# Design review: a minibinder against perlucin-like

The target is perlucin-like from *Saccostrea cucullata*.

Target sequence: CSFISLSMYQNTCSQLHSKLAEPMTIEEARFLISYSHTLGHSYWLGISDHVLEGRWEYSSTQTAIKFDMFFPGQPTTGTSENCMIMWYPHGNEWGDEVCSYSYHFVCEQDQTGPANVIG

Starting binder: MKKRKREYILPPTYDPDEKEIRFLRVTMDGKVTLIKVDGENPSNVKEIESLSEEEFKKLMKEVMEEEGIKDPQKASKKLFKKLLKKLKKR

Modelled complex:
């Protein structure tokens, strides 16, 4: 069985010197949920469970996610929905979806700007 | 202190047939930048306009009211086309 990965969106983000968004903190996740909902679309994240069903991983490191923002009742059961999406009908909380379906996507990069001062 | 500062790039609309693609670049400190990407040379990014988060949300609300848009999902292309027109007038 062949799964279509998020590779097309990863390639697009890579052309922008970015990667599909992988929110690593609850603050980052809430920020993305709020902005994506304001824009009125569902957005792919760089998170999937295609290697092992039920084990959601960040695509860049292939390590397990540290938290989730699933809407209640998500993820759905089954093996056909292996990609993480911020789902507009659910207020852009997280859900699983068929990786080959066309939706918007979010890229992420280090913030450009003044040099880090005191860290 | 900073350890992990992120910027996000979100398409306000997506049209694979567009030669020039416009995105919003947002930072967690509340800056919104409209950028234009050349579909034939995507590493060539141009910043069109920068706004505060408050200014951006205000403009979105104004356009939605003026155009009678209640659900941005159902009129996304119209919404962002009108938003761009308002930005050019500034």
């Amino acid at each position: 069985c062949s799964f279509i990965s998020l590779s097309m969106y990863q390639n697009t983000c890579s052309q922008l010197h970015s990667k599909l968004a992988e929110p690593m903190t609850i603050e980052e996740a809430r920020f993305l949920i709020s902005y994506s909902h304001t824009l009125g679309h569902s957005y792919w994240l760089g998170i999937s469970d295609h290697v092992l069903e039920g084990r959601w991983e960040y695509s860049s490191t292939q390590t397990a996610i540290k938290f989730d923002m699933f809407f209640p009742g998500q993820p759905t059961t089954g093996t056909s929905e292996n990609c993480m999406i911020m789902w507009y009908p659910h207020g852009n909380e997280w859900g699983d979806e068929v990786c080959s379906y066309s939706y918007h996507f979010v890229c992420e990069q280090d913030q450009t700007g003044p040099a880090n001062v005191i860290g | 202190m900073k350890k992990r500062k992120r910027e996000y790039i979100l398409p306000p609309t997506y049209d694979p047939d567009e030669k020039e693609i416009r995105f919003l670049r947002v930072t967690m400190d509340g800056k919104v930048t409209l950028i234009k990407v050349d579909g034939e040379n995507p590493s060539n990014v141009k910043e069109i306009e920068s706004l505060s988060e408050e200014e951006f949300k205000k403009l979105m609300k104004e356009v939605m009211e003026e155009e009678g848009i209640k659900d941005p999902q159902k009129a996304s292309k119209k919404l962002f086309k009108k938003l761009l027109k308002k930005l050019k007038k500034r």

All structures and binding effects described here are computed predictions, not measurements.

## 1. Binder positions 28 and 42

The substitutions are M to W at position 28 and P to H at position 42, both in loops. M28 lies against target E27, E28 and F31, and P42 against target Q15. Binding-wise, the variant is predicted to be severely impaired. H42 keeps its contact, but W28 loses F31, and binder R4 loses its salt bridge to target E28. The rigid indole may fit poorly where flexible methionine sat.

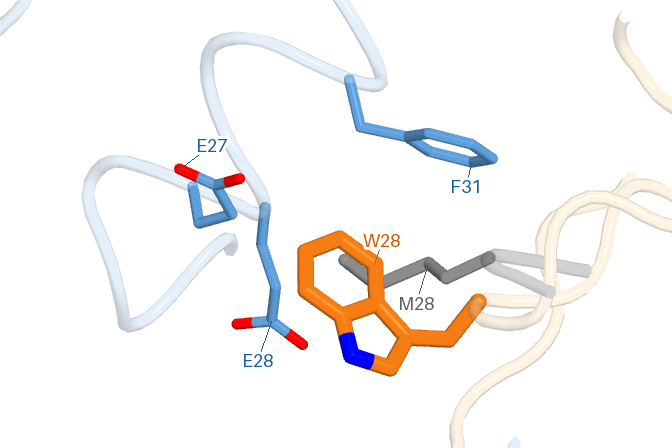
M to W at position 28 near target E27, E28 and F31, with the old side chain gray, the new one orange and the target blue. In every panel, a dashed line is a polar contact in that particular model; the description keeps to bonds found in a majority of the models.

## 2. Binder positions 23, 24, 32 and 72

This variant combines F to L at position 23, L to I at 24, V to W at 32 and P to M at 72. The original residues touch target L16, L39, Y35 and G40, respectively. Under these substitutions, predicted binding is far worse. No reliable bound arrangement emerges, so contacts cannot identify the cause.

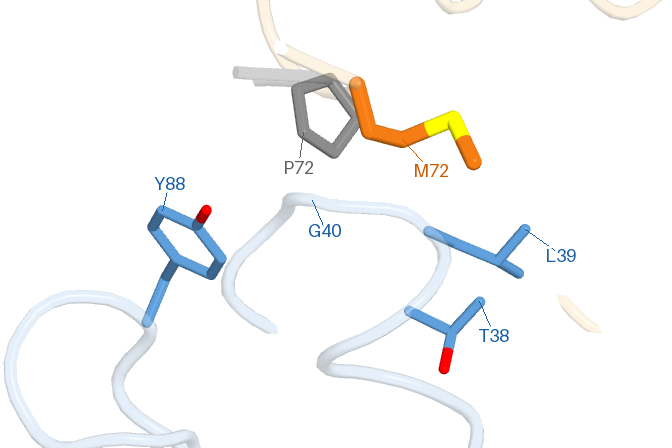
P to M at position 72, with target T38, L39, G40 and Y88.

## 3. Binder positions 8 and 14

The first strand takes Y to L at position 8 and Y to Q at position 14. Y8 nestles among target A21, F31, L32, V106 and E108, while Y14 only grazes target H104. With this pair, the binder is expected to grip the target far less well. Its placement is uncertain, but Y8's extensive packing makes the loss of that ring the likelier cause.

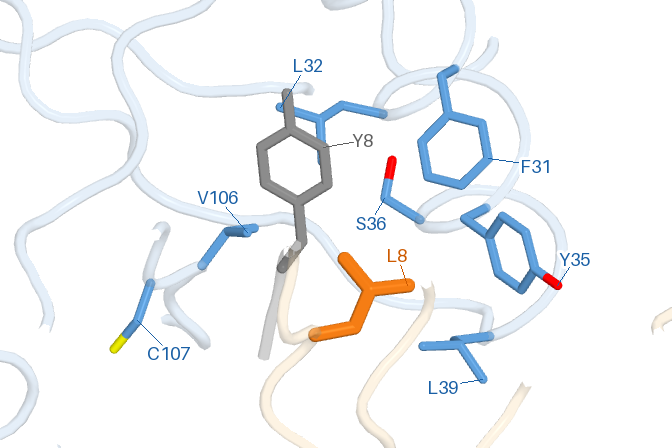
Y to L at position 8, overlaid on the earlier pose, near target F31, L32 and V106.

## 4. Binder positions 6 and 12

The substitutions are R to M at position 6 and P to G at position 12. R6 forms salt bridges with target E108 and D110, and P12 skims target H41 and H104. With both in place, the binder appears in the prediction to match the incumbent, still the starting design, which stays. M6 rests against both acidic residues without a charge, suggesting that these salt bridges are dispensable.

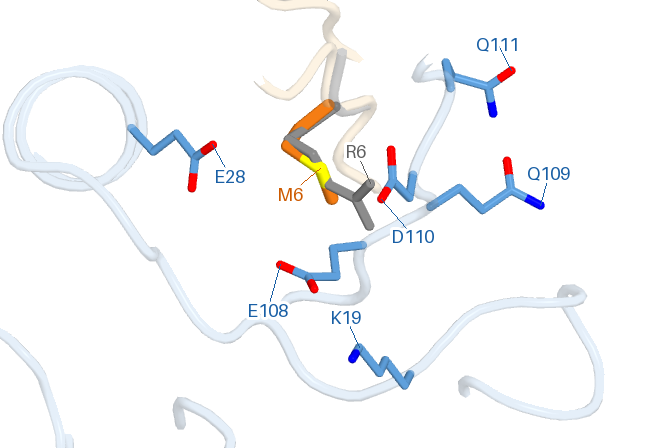
R to M at position 6, with target K19, E28, E108 and D110.

## 5. Binder positions 4 and 14

Here R to L at position 4 accompanies Y to K at position 14. Loop residue R4 touches target M24 and pairs with target E28 and E108; Y14 grazes target H104. In terms of predicted binding, the variant is impaired. K14 packs against H104, but L4 only brushes the target's C-terminal tail. Losing arginine's attraction to the acidic patch is a plausible cause.

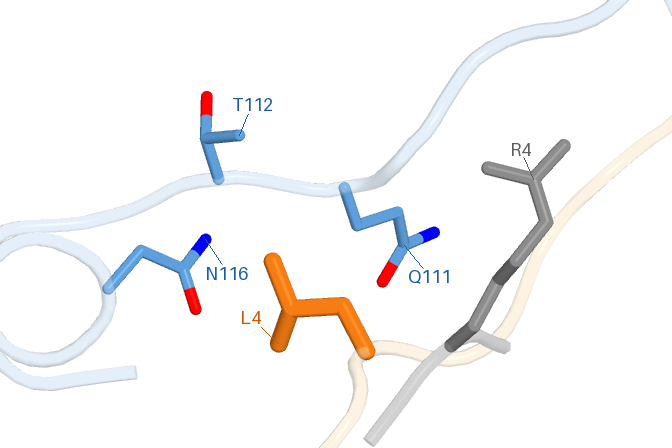
R to L at position 4, with the old binder overlaid on the new pose, near target Q111, T112 and N116.

## 6. Binder positions 9 and 71

The variant carries I to Y at position 9 and D to T at position 71. I9 touches target L16 and pairs backbones with target C107, while D71 hydrogen-bonds to target Y88. Under these changes, modelled binding is worse. Y9 keeps the pairing and adds a hydrogen bond to target Q109, but T71 disengages and binder D29 loses target Q111. The losses may outweigh the gain.

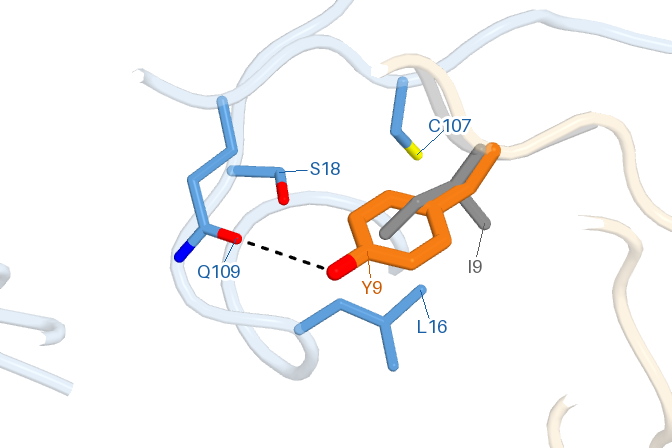
I to Y at position 9, with target L16, S18, C107 and Q109.

## 7. Binder positions 7, 9, 12 and 53

I to Y at position 9 returns, alongside E to K at 7, P to F at 12 and E to L at 53. E7 and I9 pair backbones with target Q109 and C107, P12 skims target H41 and H104, and E53 meets target Y35. With this set, the binder is predicted to grip about the same, and the incumbent stays. The pairing survives, L53 keeps Y35, and F12 reaches target L39. Tyrosine at 9 thus seems tolerable, at least in this company.

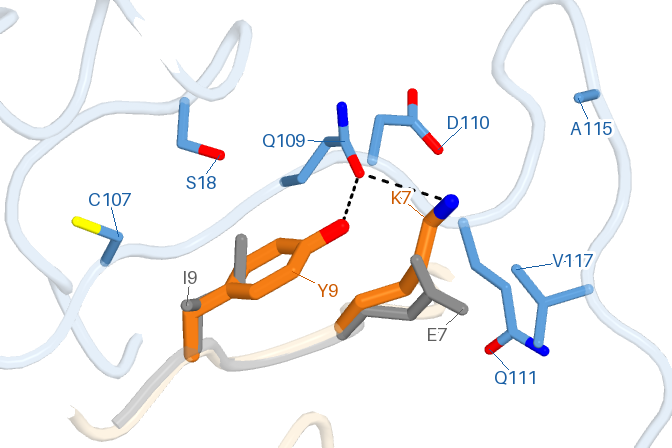
E to K at position 7 and I to Y at position 9, near target S18, C107, Q109 and Q111.

## 8. Binder positions 11 and 72

Two prolines change: P to L at position 11 and P to S at position 72. P11 touches target Y43, H104 and F105, with a backbone hydrogen bond to Y43; P72 rests on target G40. With these in place, the modelled binder appears to underperform the incumbent. S72 meets target H41, while L11 contacts target L16, F105 and C107 and loses the Y43 bond. The larger side chain may displace the strand locally.

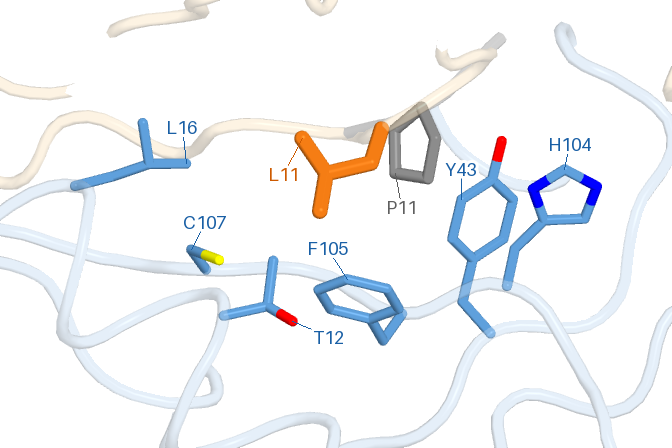
P to L at position 11, with target L16, Y43, F105 and C107.

## 9. Binder positions 12 and 48

The substitutions are P to I at position 12 and I to A at position 48. P12 only skims target H41 and H104, and loop residue I48 makes no lasting contact. Binding-wise, the variant is predicted to be improved, and it becomes the incumbent. I12 packs against target L39, and its backbone hydrogen-bonds to both histidines. Isoleucine offers a branched hydrophobic side chain and the backbone NH that proline lacks, which may help. A48 stays off the interface, but the two effects are not separated.

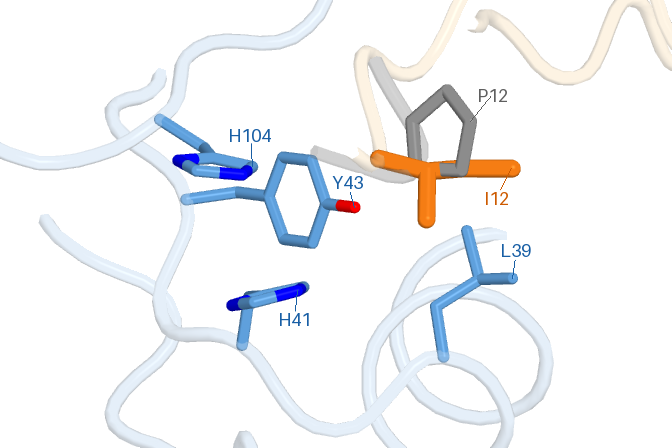
P to I at position 12, with target L39, H41, Y43 and H104.

## 10. Binder positions 9, 26, 28 and 53

The new incumbent takes I to M at position 9, V to W at 26, M to Q at 28 and E to L at 53. I9 contacts target L16 and C107, while V26, M28 and E53 line the target helix bearing F31 and Y35. Under this combination, computed binding is far worse. W26 extends to target S36 and L39, Q28 nearly lets go, and binder P11 and I12 lose their backbone hydrogen bonds. Tryptophan's bulk may unseat that strand.

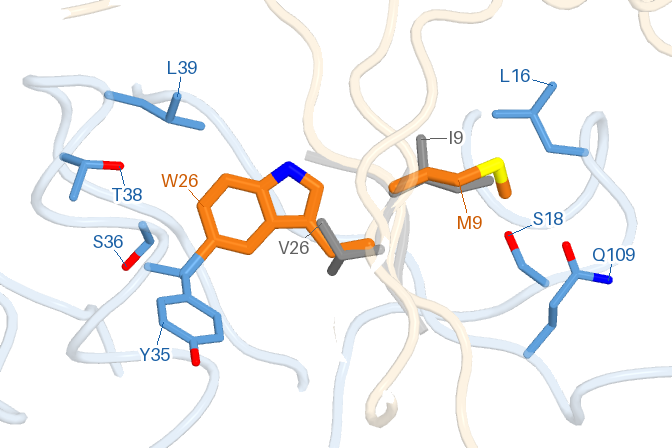
I to M at position 9 and V to W at position 26, near target L16, Y35, S36 and L39.

## 11. Binder positions 6 and 28

This variant pairs R to H at position 6 with M to P at position 28. R6 bridges to target E108 and D110, and M28 covers target E27, E28 and F31. With both changes, the predicted grip is much weaker. H6 trades the salt bridges for a hydrogen bond to E28, and P28 disengages. Since variant 4 tolerates losing those bridges, suspicion leans toward position 28.

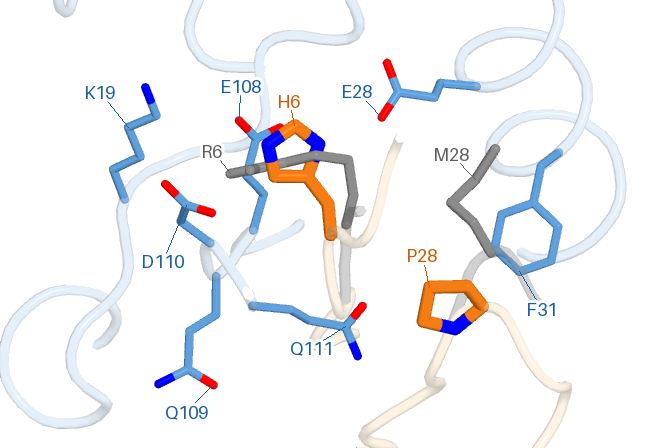
R to H at position 6 and M to P at position 28, near target E28, F31, E108 and D110.

## 12. Binder positions 71 and 80

The substitutions are D to E at position 71 and F to H at position 80. D71 hydrogen-bonds to target Y88, and F80, on the second helix, touches target L39. With these in place, the binder is predicted to fall far short of the incumbent. Neither new residue holds a contact. Histidine might also disturb the binder's own hydrophobic packing, though interface contacts cannot show this.

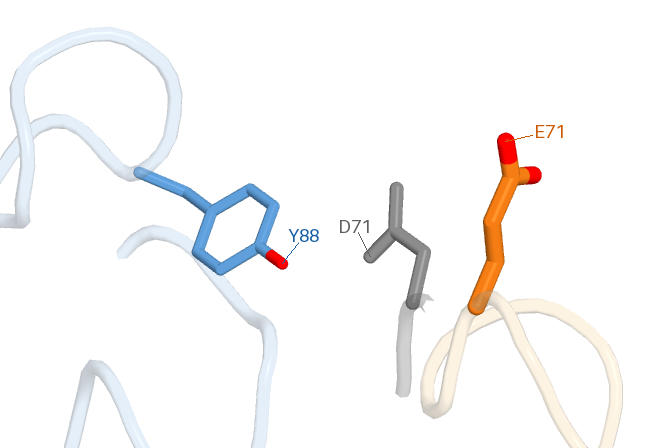
D to E at position 71, with target Y88.

## 13. Binder positions 53 and 76

The helices take E to V at position 53 and S to E at position 76. E53 lies against target Y35, and S76 hydrogen-bonds to target H41. For binding, the variant is computed to be impaired. Both contacts persist and E76 also presses on H41, but binder P11 and I12 lose their backbone bonds to target Y43, H41 and H104. The longer glutamate may crowd this site.

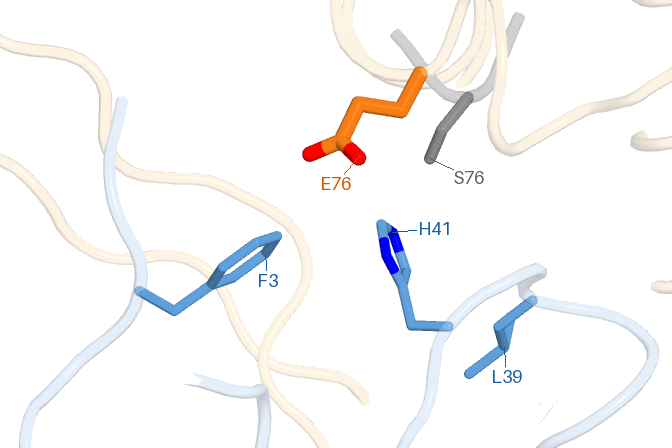
S to E at position 76, with target F3, L39 and H41.

## 14. Binder positions 3, 10, 24 and 57

The changes are K to W at position 3, L to M at 10, L to N at 24 and K to Q at 57. K3 has no regular partner, both leucines touch target Y35 and L39, and K57 hydrogen-bonds to target S34. Under these substitutions, expected binding is much worse. W3 stays free, M10 keeps leucine's contacts, and Q57 switches to target T38. N24 hydrogen-bonds to Y35 but gives up its packing, suggesting that a polar amide suits this hydrophobic patch poorly.

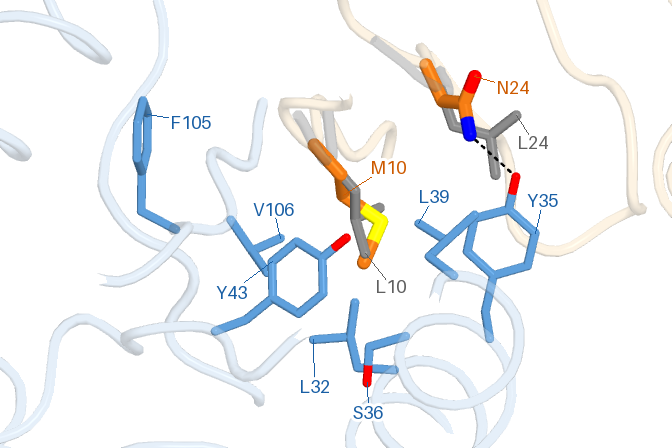
L to M at position 10 and L to N at position 24, near target Y35, L39, Y43 and V106.

## 15. Binder positions 8 and 11

Y to M at position 8 comes with P to V at position 11. Y8 occupies the target's A21, F31, L32 and V106 patch, and P11's backbone bonds to target Y43. With this pair, the binder is modelled to grip far more weakly. The pose shifts: M8 loses A21 and V106, V11 exchanges Y43 for backbone pairing with target F105, and binder R4 loses its salt bridges. Either substitution could be reseating the strand.

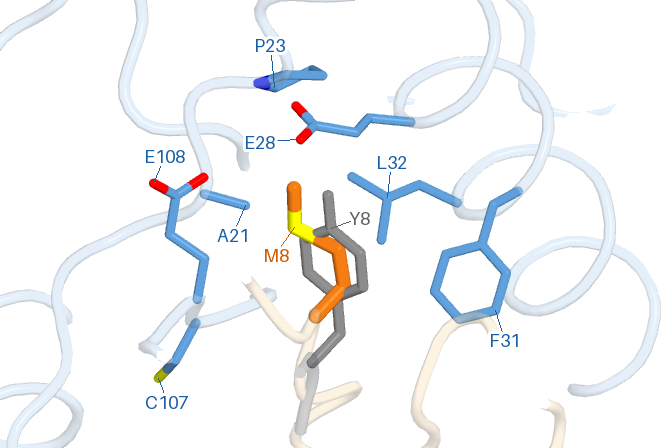
Y to M at position 8, with target A21, E28, F31, L32 and E108.

## 16. Binder positions 13, 36, 43 and 76

This variant combines T to Y at position 13, K to A at 36, S to D at 43 and S to A at 76. T13 grazes target H104, S76 hydrogen-bonds to target H41, and the others have no stable contact. With these in place, the binder appears in the prediction to outbind the incumbent, and all four carry forward.

Of the new residues, only A76 even brushes the target, at L39. Binder Q73 now touches target H41 and bonds to the backbone of target G40, perhaps because alanine leaves room, though no substitution is isolated. Binder D71's bond to target Y88 and binder F80's contact with target L39 disappear, so neither seems essential.

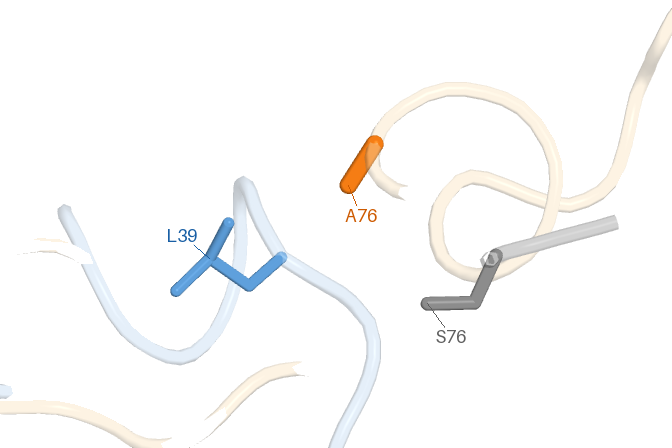
S to A at position 76, with the old binder overlaid on the new pose, near target L39.

## 17. Binder positions 4, 7, 26 and 53

The substitutions are R to F at position 4, E to S at 7, V to I at 26 and E to D at 53. R4 bridges to target E28 and E108, E7 engages target Q109 and Q111, and V26 and E53 share target Y35. Binding-wise, the prediction is an impaired variant. I26 and D53 retain their contacts, but S7 keeps only backbone pairing and F4 leaves the acidic patch. As in variant 5, the missing arginine may matter.

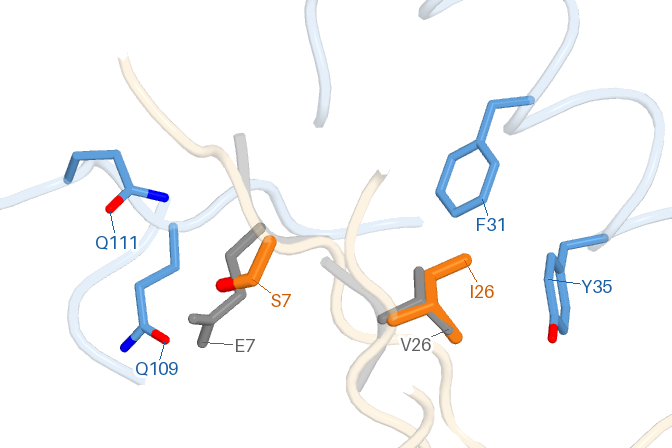
E to S at position 7 and V to I at position 26, with target F31, Y35, Q109 and Q111.

## 18. Binder positions 5, 7, 26 and 53

Here the changes are K to Q at position 5, E to K at 7, V to T at 26 and E to Y at 53. K5 and E7 pair backbones with target Q111 and Q109, V26 touches target F31 and Y35, and E53 also meets Y35. Under this set, predicted binding is worse. The pairing holds, but K7 loses glutamate's additional bond to Q109, and binder I12 loses its bond to target H104. These losses, or T26's hydroxyl beside aromatic rings, may contribute.

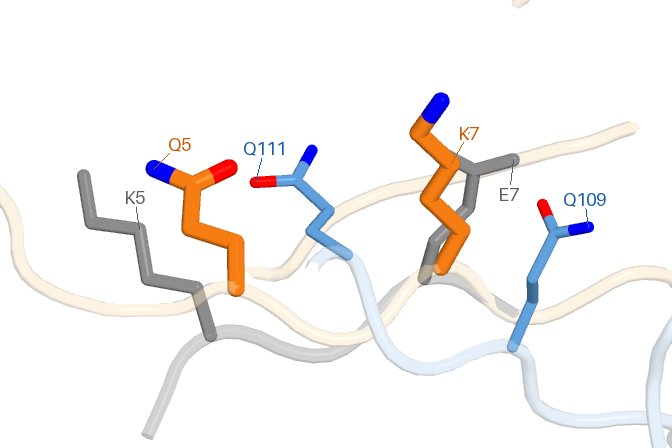
E to K at position 7 and K to Q at position 5, with target Q109 and Q111.

## 19. Binder positions 6, 9, 11 and 73

The variant carries R to K at position 6, I to E at 9, P to G at 11 and Q to A at 73. On the target, the old residues' partners include E108, L16, Y43 and G40, respectively. With these changes, the binder is expected to grip about the same, so the incumbent stays. K6 bridges to target E28 and E108, E9 bonds to target S18 and Q109, and G11 keeps Y43 while adding backbone bonds to target H104 and F105. Losing the G40 hydrogen bond and some of binder Y8's packing may offset these gains.

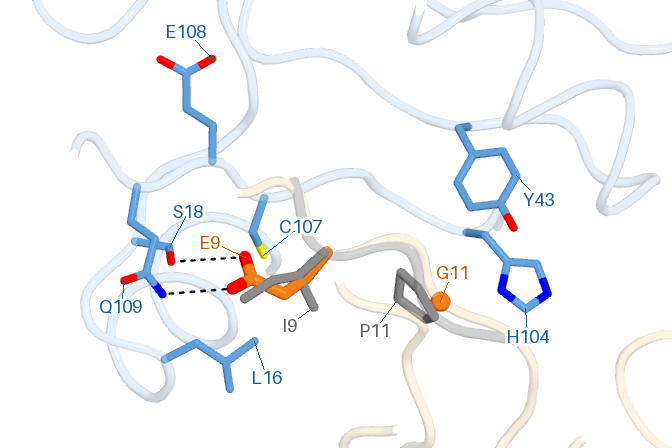
I to E at position 9 and P to G at position 11, near target S18, Y43, H104 and Q109.

## The resulting design and what the target wants

Variant 16 is the best overall and is predicted to bind far better than the start. It carries P to I at position 12, T to Y at 13, K to A at 36, S to D at 43, I to A at 48 and S to A at 76.

Final binder: MKKRKREYILPIYYDPDEKEIRFLRVTMDGKVTLIAVDGENPDNVKEAESLSEEEFKKLMKEVMEEEGIKDPQKAAKKLFKKLLKKLKKR

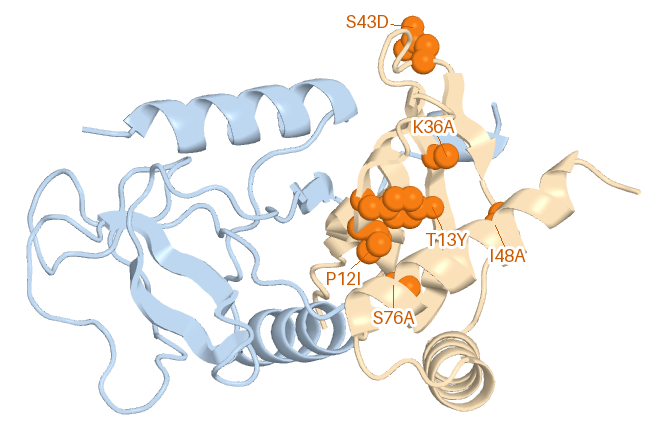
The final complex, with the target pale blue, the binder pale orange and side chains that differ from the start as orange spheres.

Every variant changes several residues, so preferences at single positions are inferences. The predictions favor a binder strand whose positions 5, 7 and 9 pair backbones with target Q111, Q109 and C107. Around it, they favor arginine at 4 for target E28 and E108, tyrosine at 8 for the hydrophobic patch around target F31 and V106, and isoleucine at 12 against target L39. Positions 6 and 9 can accept quite different side chains.

Against the target helix, the predictions favor keeping binder L10, L24, V26 and M28, all hydrophobic and moderate in size. Near target H41, they favor a small residue at 76.

They argue against removing the charge at 4 or the ring at 8, making 24 polar, or giving up position 28's hold on target F31. Extra bulk at 11, 26 or 76 is also best avoided: every variant seen to lose the backbone bond from binder position 11 to target Y43 has weaker predicted binding.